The target was a head-tail adaptor protein from Pseudomonas, or possibly one domain of it. The site was built mostly of beta strands, with a small acidic loop between them, and the binder was a nanobody. All structures and binding effects described here were computed, and none was measured.

Target sequence: MASSIGTREPESGELDRRITIRLREDLPVDDADLDAVFTQPRHRWAKIRAVGTAVYTDSVQTDDKITHRMWVRLLGGVTTSHEVVAGGKIYRVKRCAPWGAGKRFTLIEVEELGQQQEEGGLYG

Starting nanobody, numbered sequentially along the chain rather than by an antibody scheme: DVQLVESGGGLVQPGGSLRLSCAASGRSISNDSIGWFRQAPGKAREFVVAIARVRRPGDAVSLEGRFTISRDNAKNTVYLQINSLRPEDTAVYYCASTSDPSRIGGTEEEDYDYWGQGTLVTVSS

Computed backbone of the complex, before any changes:
């Protein structure tokens, strides 16, 4: 069950979340601050699922903090310099690879960054 | 609560460069996300680039391409340098700002609360 779920292509109706994938490049400003520059927005429909506790624990142990998996139709050029915006939240791309038997999809594994003011997230 | 004024537009030859300014008054934009948009004649307004102040160590990289963006907080101003200008860069250029943390780096018009009146860039063919 788990491995077949992990390789199964999403159905068309499951791509029901709108996401924006954007390139982020950082410019040094001074001792503590960076200016982030955002370009190249790409808009896609995606299936989004939060990862389970066991998967999150493993990603922390490998220094990869994956909080969500996002499936889109095959899309090239997505790297760890990209971010995803969905539902008012910002995610850092951690891994990206073709998905499914025909590789007609791309799986984007992300870390949620929108931890806002309370938790001192990357955006303040 | 902020007013934005773009300047620096003008007529240039292909291959030339321009530096656009987005000067803010009314409050500081040092912590705002600032976006540049442009609208060519007969076209919808489109996103060009955005800049936001973040607290993120590591991974800083040089910006590449024809557009260079920078911020001068002492002057409450954001600059857009456009190099290697082409006729298709002819447009009215707008700057826009938001202080909403959930909209940092926004690429859509709806992400921004305040807009300037625009500055015209014309690249002769």
């Amino acid at each position: 069950m788990a491995s077949s779920i992990g390789t199964r292509e999403p159905e068309s109706g499951e791509l029901d979340r709108r996401i924006t994938i954007r390139l982020r490049e950082d410019l040094p400003v001074d001792d503590a601050d960076l200016d982030a520059v955002f370009t190249q927005p790409r808009h896609r429909w995606a299936k989004i699922r939060a990862v389970g506790t066991a998967v999150y624990t493993d990603s922390v142990q490998t220094d990869d903090k994956i909080t969500h998996r996002m499936w889109v139709r095959l899309l090239g050029g997505v790297t760890t310099s990209h971010e995803v915006v969905a539902g008012g939240k910002i995610y850092r791309v951690k891994r990206c690879a073709p998905w499914g038997a025909g590789k007609r999809f791309t799986l984007i594994e992300v870390e949620e960054l929108g931890q806002q003011q309370e938790e001192g997230g990357l955006y303040g | 609560d902020v007013q934005l004024v773009e300047s620096g537009g003008g007529l240039v030859q292909p291959g030339g460069s321009l530096r656009l300014s987005c000067a803010a008054s009314g409050r500081s934009i040092s912590n705002d996300s600032i976006g540049w948009f442009r609208q060519a004649p007969g076209k919808a307004r489109e996103f060009v680039v955005a800049i936001a102040r973040v607290r993120r160590p590591g991974d800083a990289v040089s910006l590449e391409g024809r557009f260079t963006i920078s911020r001068d907080n002492a002057k409450n101003t954001v600059y857009l340098q456009i190099n290697s200008l082409r006729p298709e860069d002819t447009a009215v250029y707008y700057c826009a700002s938001t202080s909403d943390p959930s909209r940092i780096g926004g690429t859509e018009e709806e992400d921004y609360d305040y807009w300037g009146q625009g500055t015209l860039v014309t690249v002769s063919s």

In the starting model, CDR2 ran alongside a target strand, its backbone hydrogen bonding to Leu34, Ala36 and Phe38. Neighbouring framework residues extended the contact, while CDR3 reached the target's Arg22, Pro41, His43 and Tyr123. This design was the first baseline, the best design so far against which each candidate was compared.

The first candidate changed alanine 52 to isoleucine and proline 57 to alanine in CDR2, and glycine 106 to leucine in CDR3. Predicted binding was stronger. Ile52 kept alanine's backbone hydrogen bond to the target's Ala36 and added packing against Phe38 and Tyr123. Leu106 also settled against Phe38, where glycine had only brushed Arg22, while position 57 gave up a faint contact with Leu34. The binder's Arg56 moved away from the like-charged Arg92 to engage Ala32 and Asp33, and its Asp59 lost a salt bridge to Arg92. Covering aromatic rings with aliphatic side chains plausibly helped, although no mutation could be credited individually. All three entered the baseline.

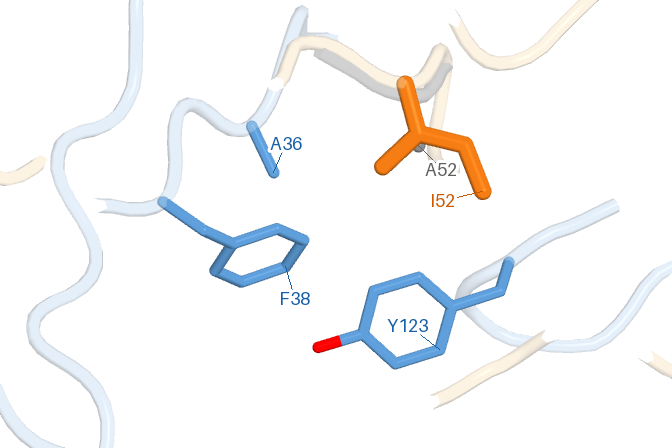
Alanine 52 to isoleucine beside Ala36, Phe38 and Tyr123, with the old side chain gray, the new one orange and target residues blue. Throughout, dashed lines are the polar contacts of just the one model drawn; the description keeps to bonds found in a majority of the models.

Changing arginine 55 to proline in CDR2 was predicted to stabilize the complex. Arginine had only grazed the target's Ala32, Asp33 and Leu122, whereas proline packed against Leu122. Proline also restricts backbone rotation, which may have held the loop in a shape suited to the site. The mutation was carried forward.

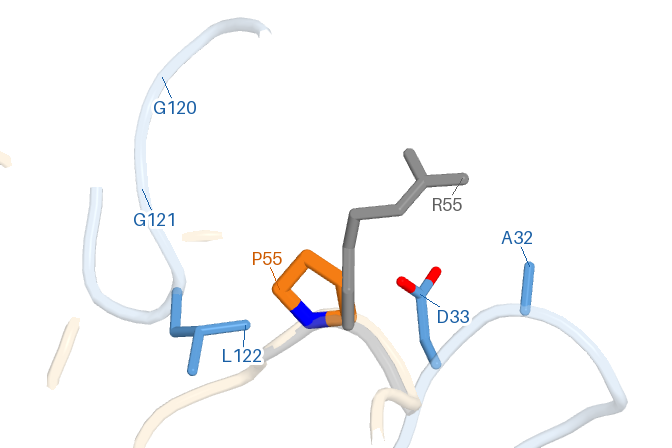
Arginine 55 to proline near the target's Ala32, Asp33 and Leu122.

The next candidate combined arginine 53 to tyrosine, leucine 106 to isoleucine and threonine 107 to serine. Predicted binding was much weaker, and no reliable pose emerged. In the baseline, Arg53 lay against the target's Val29 and Asp33 and formed a salt bridge with Asp35, which neutral tyrosine could not reproduce. Leu106 and Thr107 had covered Phe38 and Pro41, so altering their shapes may also have mattered. The baseline stood.

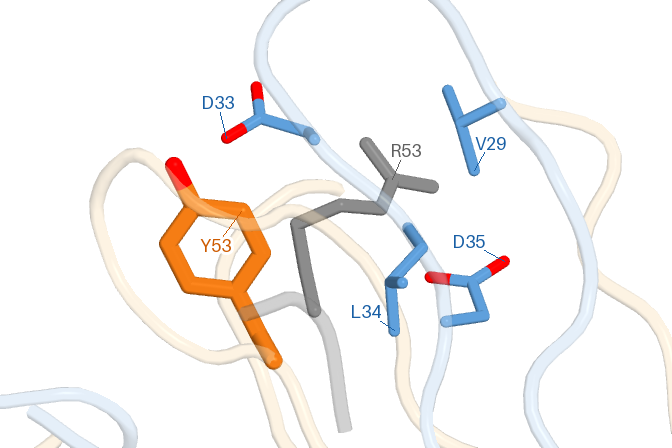
Arginine 53 to tyrosine, laid onto the earlier pose, with the target's Val29, Asp33, Leu34 and Asp35.

Alanine 50 to valine, isoleucine 52 to histidine and valine 54 to isoleucine were together predicted to destabilize the complex severely. The candidate could not be placed with confidence and was discarded. The original residues had bonded through their backbones to the target's Phe38, Ala36 and Leu34, respectively, with Ile52 and Val54 also touching Tyr123. Extra bulk or a polar ring may have disrupted this close strand pairing, though the responsible mutation was not isolated.

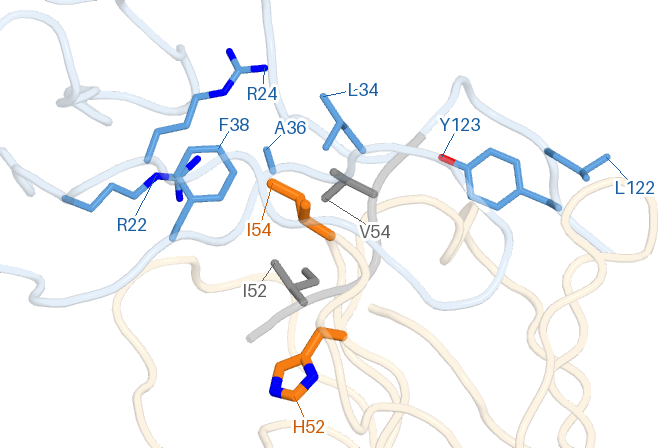
Valine 54 to isoleucine and isoleucine 52 to histidine near the target's Leu34, Ala36, Phe38 and Tyr123.

Shortening isoleucine 104 to valine in CDR3 left predicted binding about the same. Valine retained the backbone hydrogen bond to the target's Arg22 and the packing against Gly88 and Ile90, but no longer reached Val85 or Lys89. Those extra contacts apparently contributed little. With no gain, the baseline kept isoleucine.

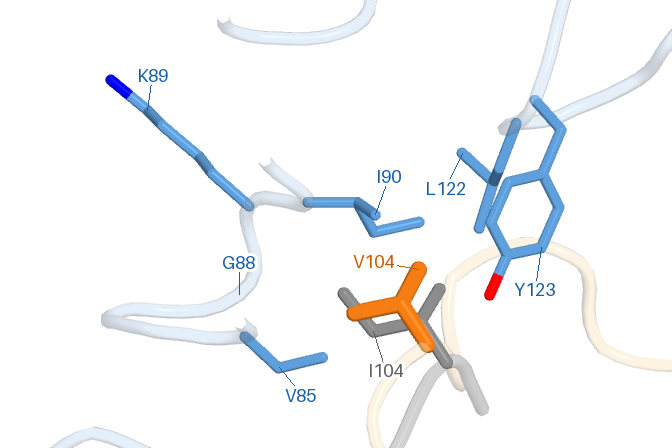
Isoleucine 104 to valine with the target's Val85, Gly88, Lys89 and Ile90.

Another candidate joined proline 55 to arginine, proline 101 to arginine and isoleucine 104 to valine. Predicted binding hardly changed. Position 55 lost its packing on the target's Leu122, Val104 again covered less surface, and the binder's Ile52 lost side-chain contact with Ala36. In CDR3, Arg101 hydrogen bonded to the backbone of Tyr123 and lay against Gly124, both of which proline had merely skimmed. This may have offset the removal of Pro55, but Arg101 was never tested alone. Nothing was adopted.

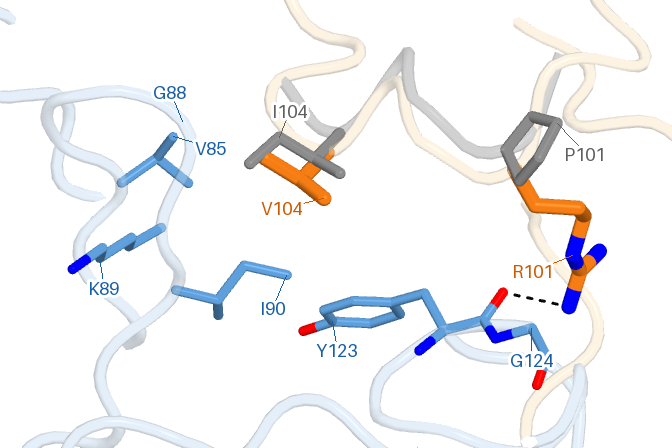
Isoleucine 104 to valine and proline 101 to arginine near the target's Gly88, Ile90, Tyr123 and Gly124.

With aspartate 59 changed to glutamate in CDR2, predicted binding was stronger. Aspartate had sat at the edge of contact with the target's Asp26, and glutamate made no lasting contact at all. The longer side chain might have carried its negative charge away from Asp26, but the contacts did not establish a cause. Glu59 joined the baseline.

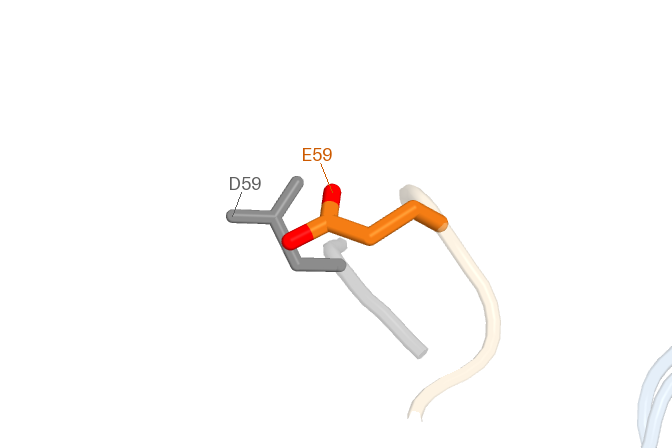
Aspartate 59 to glutamate, with no target residue close enough to be drawn.

Serine 99 to aspartate, in CDR3, made no appreciable difference to predicted binding. Neither residue held any contact with the target, so the added charge presumably had nothing there to attract or repel. Serine stayed.

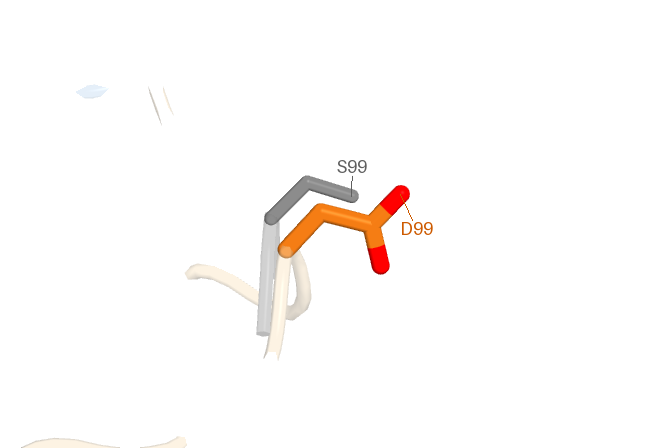
Serine 99 to aspartate, with no target residue within drawing range.

Replacing arginine 56 with lysine in CDR2 was predicted to destabilize the complex greatly. Arg56 had lain along the target's Asp31, Ala32, Asp33 and Leu34, hydrogen bonding to the backbones of Asp30 and Ala32. Lysine preserved the charge and those bonds but lost the packing on Asp31, and the binder's Leu63 lost a backbone hydrogen bond to Glu25. These differences seemed small for such an effect. Arginine's broad, flat guanidinium group may fit this acidic loop in a way that an amine cannot, and it was retained.

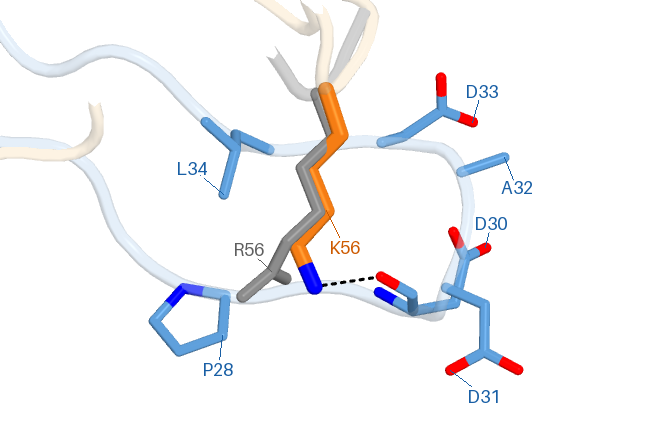
Arginine 56 to lysine beside the target's Asp30, Asp31, Ala32, Asp33 and Leu34.

A CDR3 candidate carried arginine 103 to lysine, isoleucine 104 to valine and glutamate 110 to serine. Its predicted binding matched the baseline's fairly closely. Positions 103 and 110 stayed clear of the target before and after, while Val104 exchanged contact with Val85 and Lys89 for contact with Leu122. The binder's Arg53 gained packing on Asp35, and Ile52 lost it on Ala36. The shuffle brought no net benefit and was not kept.

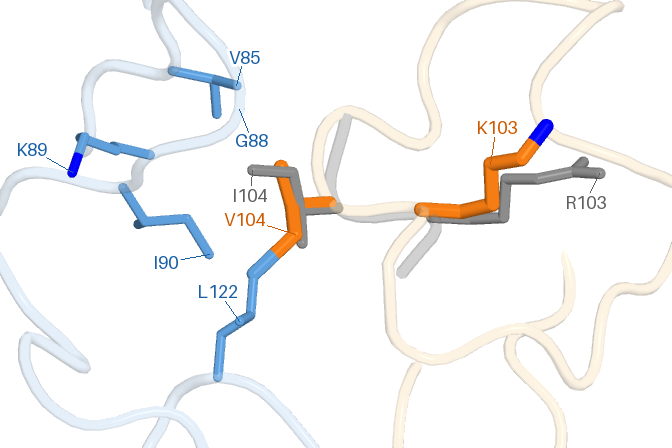
Isoleucine 104 to valine and arginine 103 to lysine, with the target's Val85, Gly88, Ile90 and Leu122.

When proline 55 to serine was combined with glutamate 59 to aspartate and isoleucine 104 to valine, predicted binding became far weaker. In this baseline Pro55 only brushed the target's Ala32 and Asp33, and serine's contacts were similarly faint. Asp59 returned to the vicinity of Asp26, and Val104 lost Val85 and Lys89 as before. Because valine alone had been tolerated, the CDR2 mutations were the likelier cause: one freed the backbone and the other undid an earlier gain. The candidate was rejected.

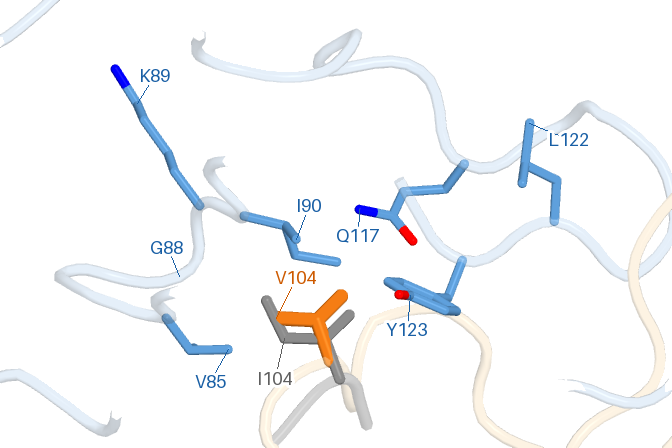
Isoleucine 104 to valine near the target's Val85, Gly88, Lys89 and Ile90.

Isoleucine 104 to valine then appeared alone on the baseline containing Glu59, and predicted binding was essentially unchanged. Contacts with the target's Arg22, Gly88 and Ile90 persisted, while those with Val85 and Lys89 disappeared. This supported blaming positions 55 and 59 for the preceding loss. Isoleucine remained.

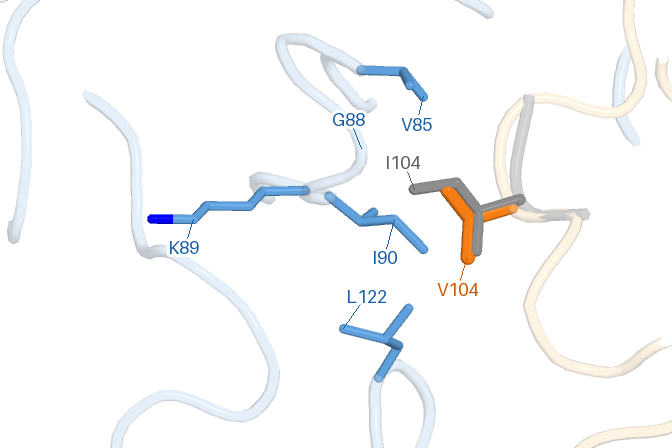
Isoleucine 104 to valine among the target's Val85, Gly88, Lys89, Ile90 and Leu122.

Arginine 56 to phenylalanine made predicted binding much weaker. The ring still lay against the target's Ala32, Asp33 and Leu34, and the backbone bond to Ala32 survived. However, the hydrogen bond to Asp30 and the packing on Asp31 were gone, along with the positive charge. Flatness and bulk alone seemed no better a substitute for arginine than charge alone, and the baseline was unchanged.

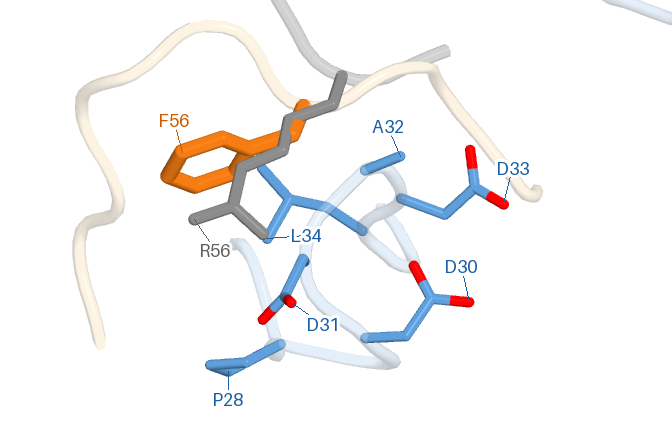
Arginine 56 to phenylalanine beside the target's loop from Asp30 to Leu34.

Serine 102 to tyrosine, in CDR3, was predicted to destabilize the complex. Serine had made no persistent contact, whereas tyrosine rested against Gly121 in the target's tail, and the binder's Arg53 gained packing on Asp35. These additions did not explain the loss, a reminder that more contact need not mean a better design. Tyrosine was not adopted.

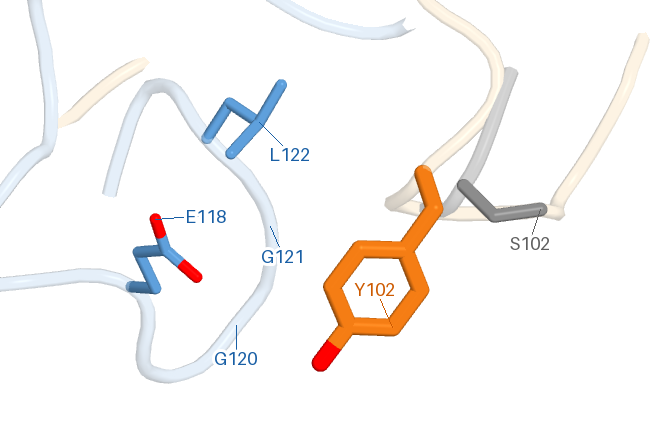
Serine 102 to tyrosine near the target's Glu118, Gly120, Gly121 and Leu122.

Predicted binding was weaker after mutating proline 55 to glycine. Where proline had only grazed the target, glycine made a backbone hydrogen bond to Leu34, and the binder's Arg71 gained a salt bridge to Asp35. Yet Ile52, Arg53 and Val54 lost packing on the target's Ala36, Val29 and Tyr123, respectively. This suggested that proline served mainly to hold its neighbours in place. It stayed in the baseline.

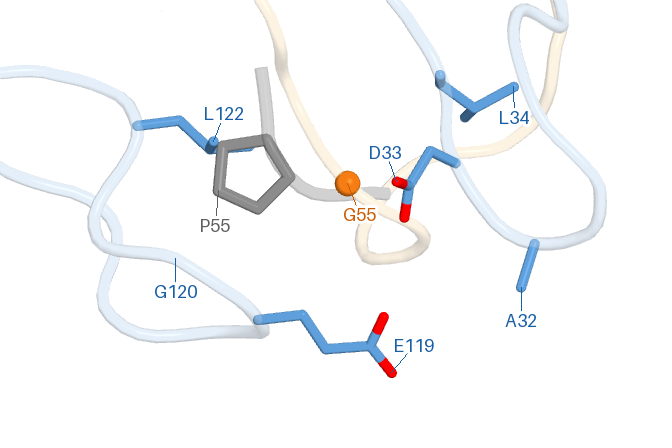
Proline 55 to glycine with the target's Ala32, Asp33 and Leu34.

Proline 101 to phenylalanine also gave weaker predicted binding. Proline had no stable contact in this baseline, and the new ring only skimmed the target's Gln116, although the binder's Arg71 again paired with Asp35. The contacts offered no clear cause, but the hydrophobic ring may have been left without a surface to cover. The mutation was dropped.

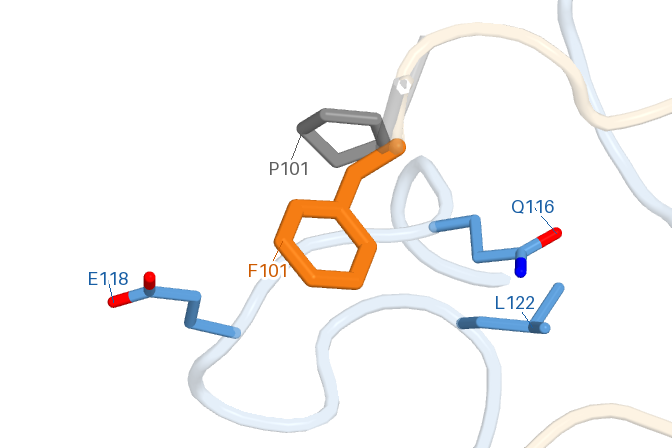
Proline 101 to phenylalanine near the target's Gln116, Glu118 and Leu122.

Changing arginine 56 to glycine was predicted to destabilize the complex drastically, leaving no dependable pose. Glycine had no side chain to reach the target's Asp30 or lie along Asp31 through Leu34. Together with lysine and phenylalanine, it pointed to a need for arginine's particular shape and chemistry. The baseline kept Arg56.

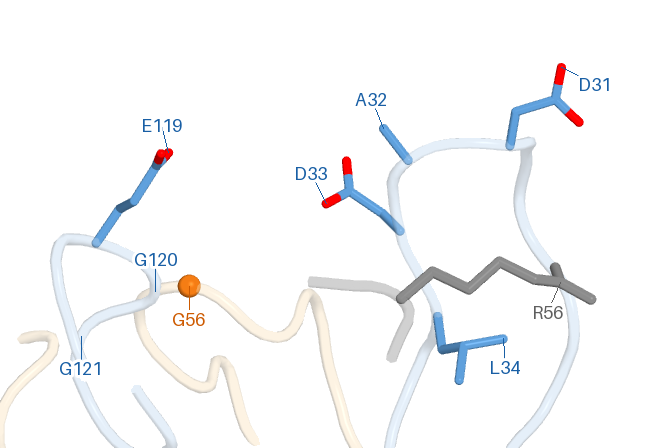
Arginine 56 to glycine, laid onto the earlier pose, with the target's Asp31, Ala32, Asp33 and Leu34.

The best design overall carried alanine 52 to isoleucine, arginine 55 to proline, proline 57 to alanine, aspartate 59 to glutamate and glycine 106 to leucine. Its predicted binding was far stronger than that of the starting nanobody, with moderate confidence in the modelled interface.

Final sequence: DVQLVESGGGLVQPGGSLRLSCAASGRSISNDSIGWFRQAPGKAREFVVAIIRVPRAGEAVSLEGRFTISRDNAKNTVYLQINSLRPEDTAVYYCASTSDPSRIGLTEEEDYDYWGQGTLVTVSS

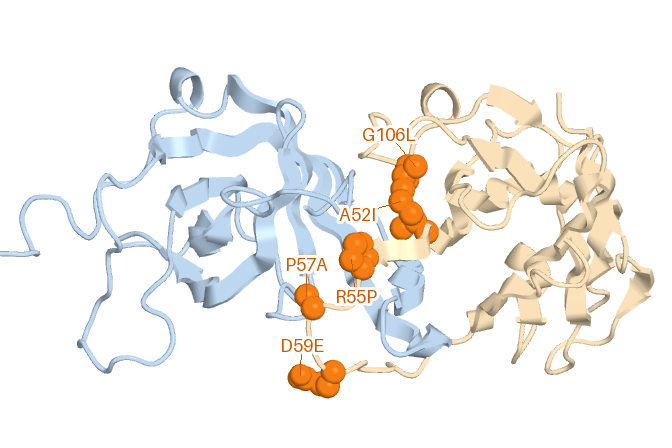
The whole final complex, with the target pale blue, the binder pale orange and side chains differing from the start as orange spheres.

The predictions favored a binder whose Ala50, Ile52 and Val54 paired with the target's strand from Leu34 to Phe38, supported by framework contacts around Glu25, Asp26 and Val37 to Pro41. Aliphatic side chains at binder positions 52, 54 and 106 suited the surface around the target's Phe38 and Tyr123, though their individual contributions were unresolved. The clearest preference was for arginine at 56 against the acidic loop, while Arg53 supplied a salt bridge to Asp35. Proline was favored at 55 and glutamate over aspartate at 59. Position 104 accepted isoleucine or valine against the target's Ile90, and positions 99, 103 and 110 tolerated the substitutions tried. The predictions argued against replacing Arg56 even with lysine, loosening the backbone at 55, changing several strand-pairing residues at once, or placing aromatic rings at 101 and 102.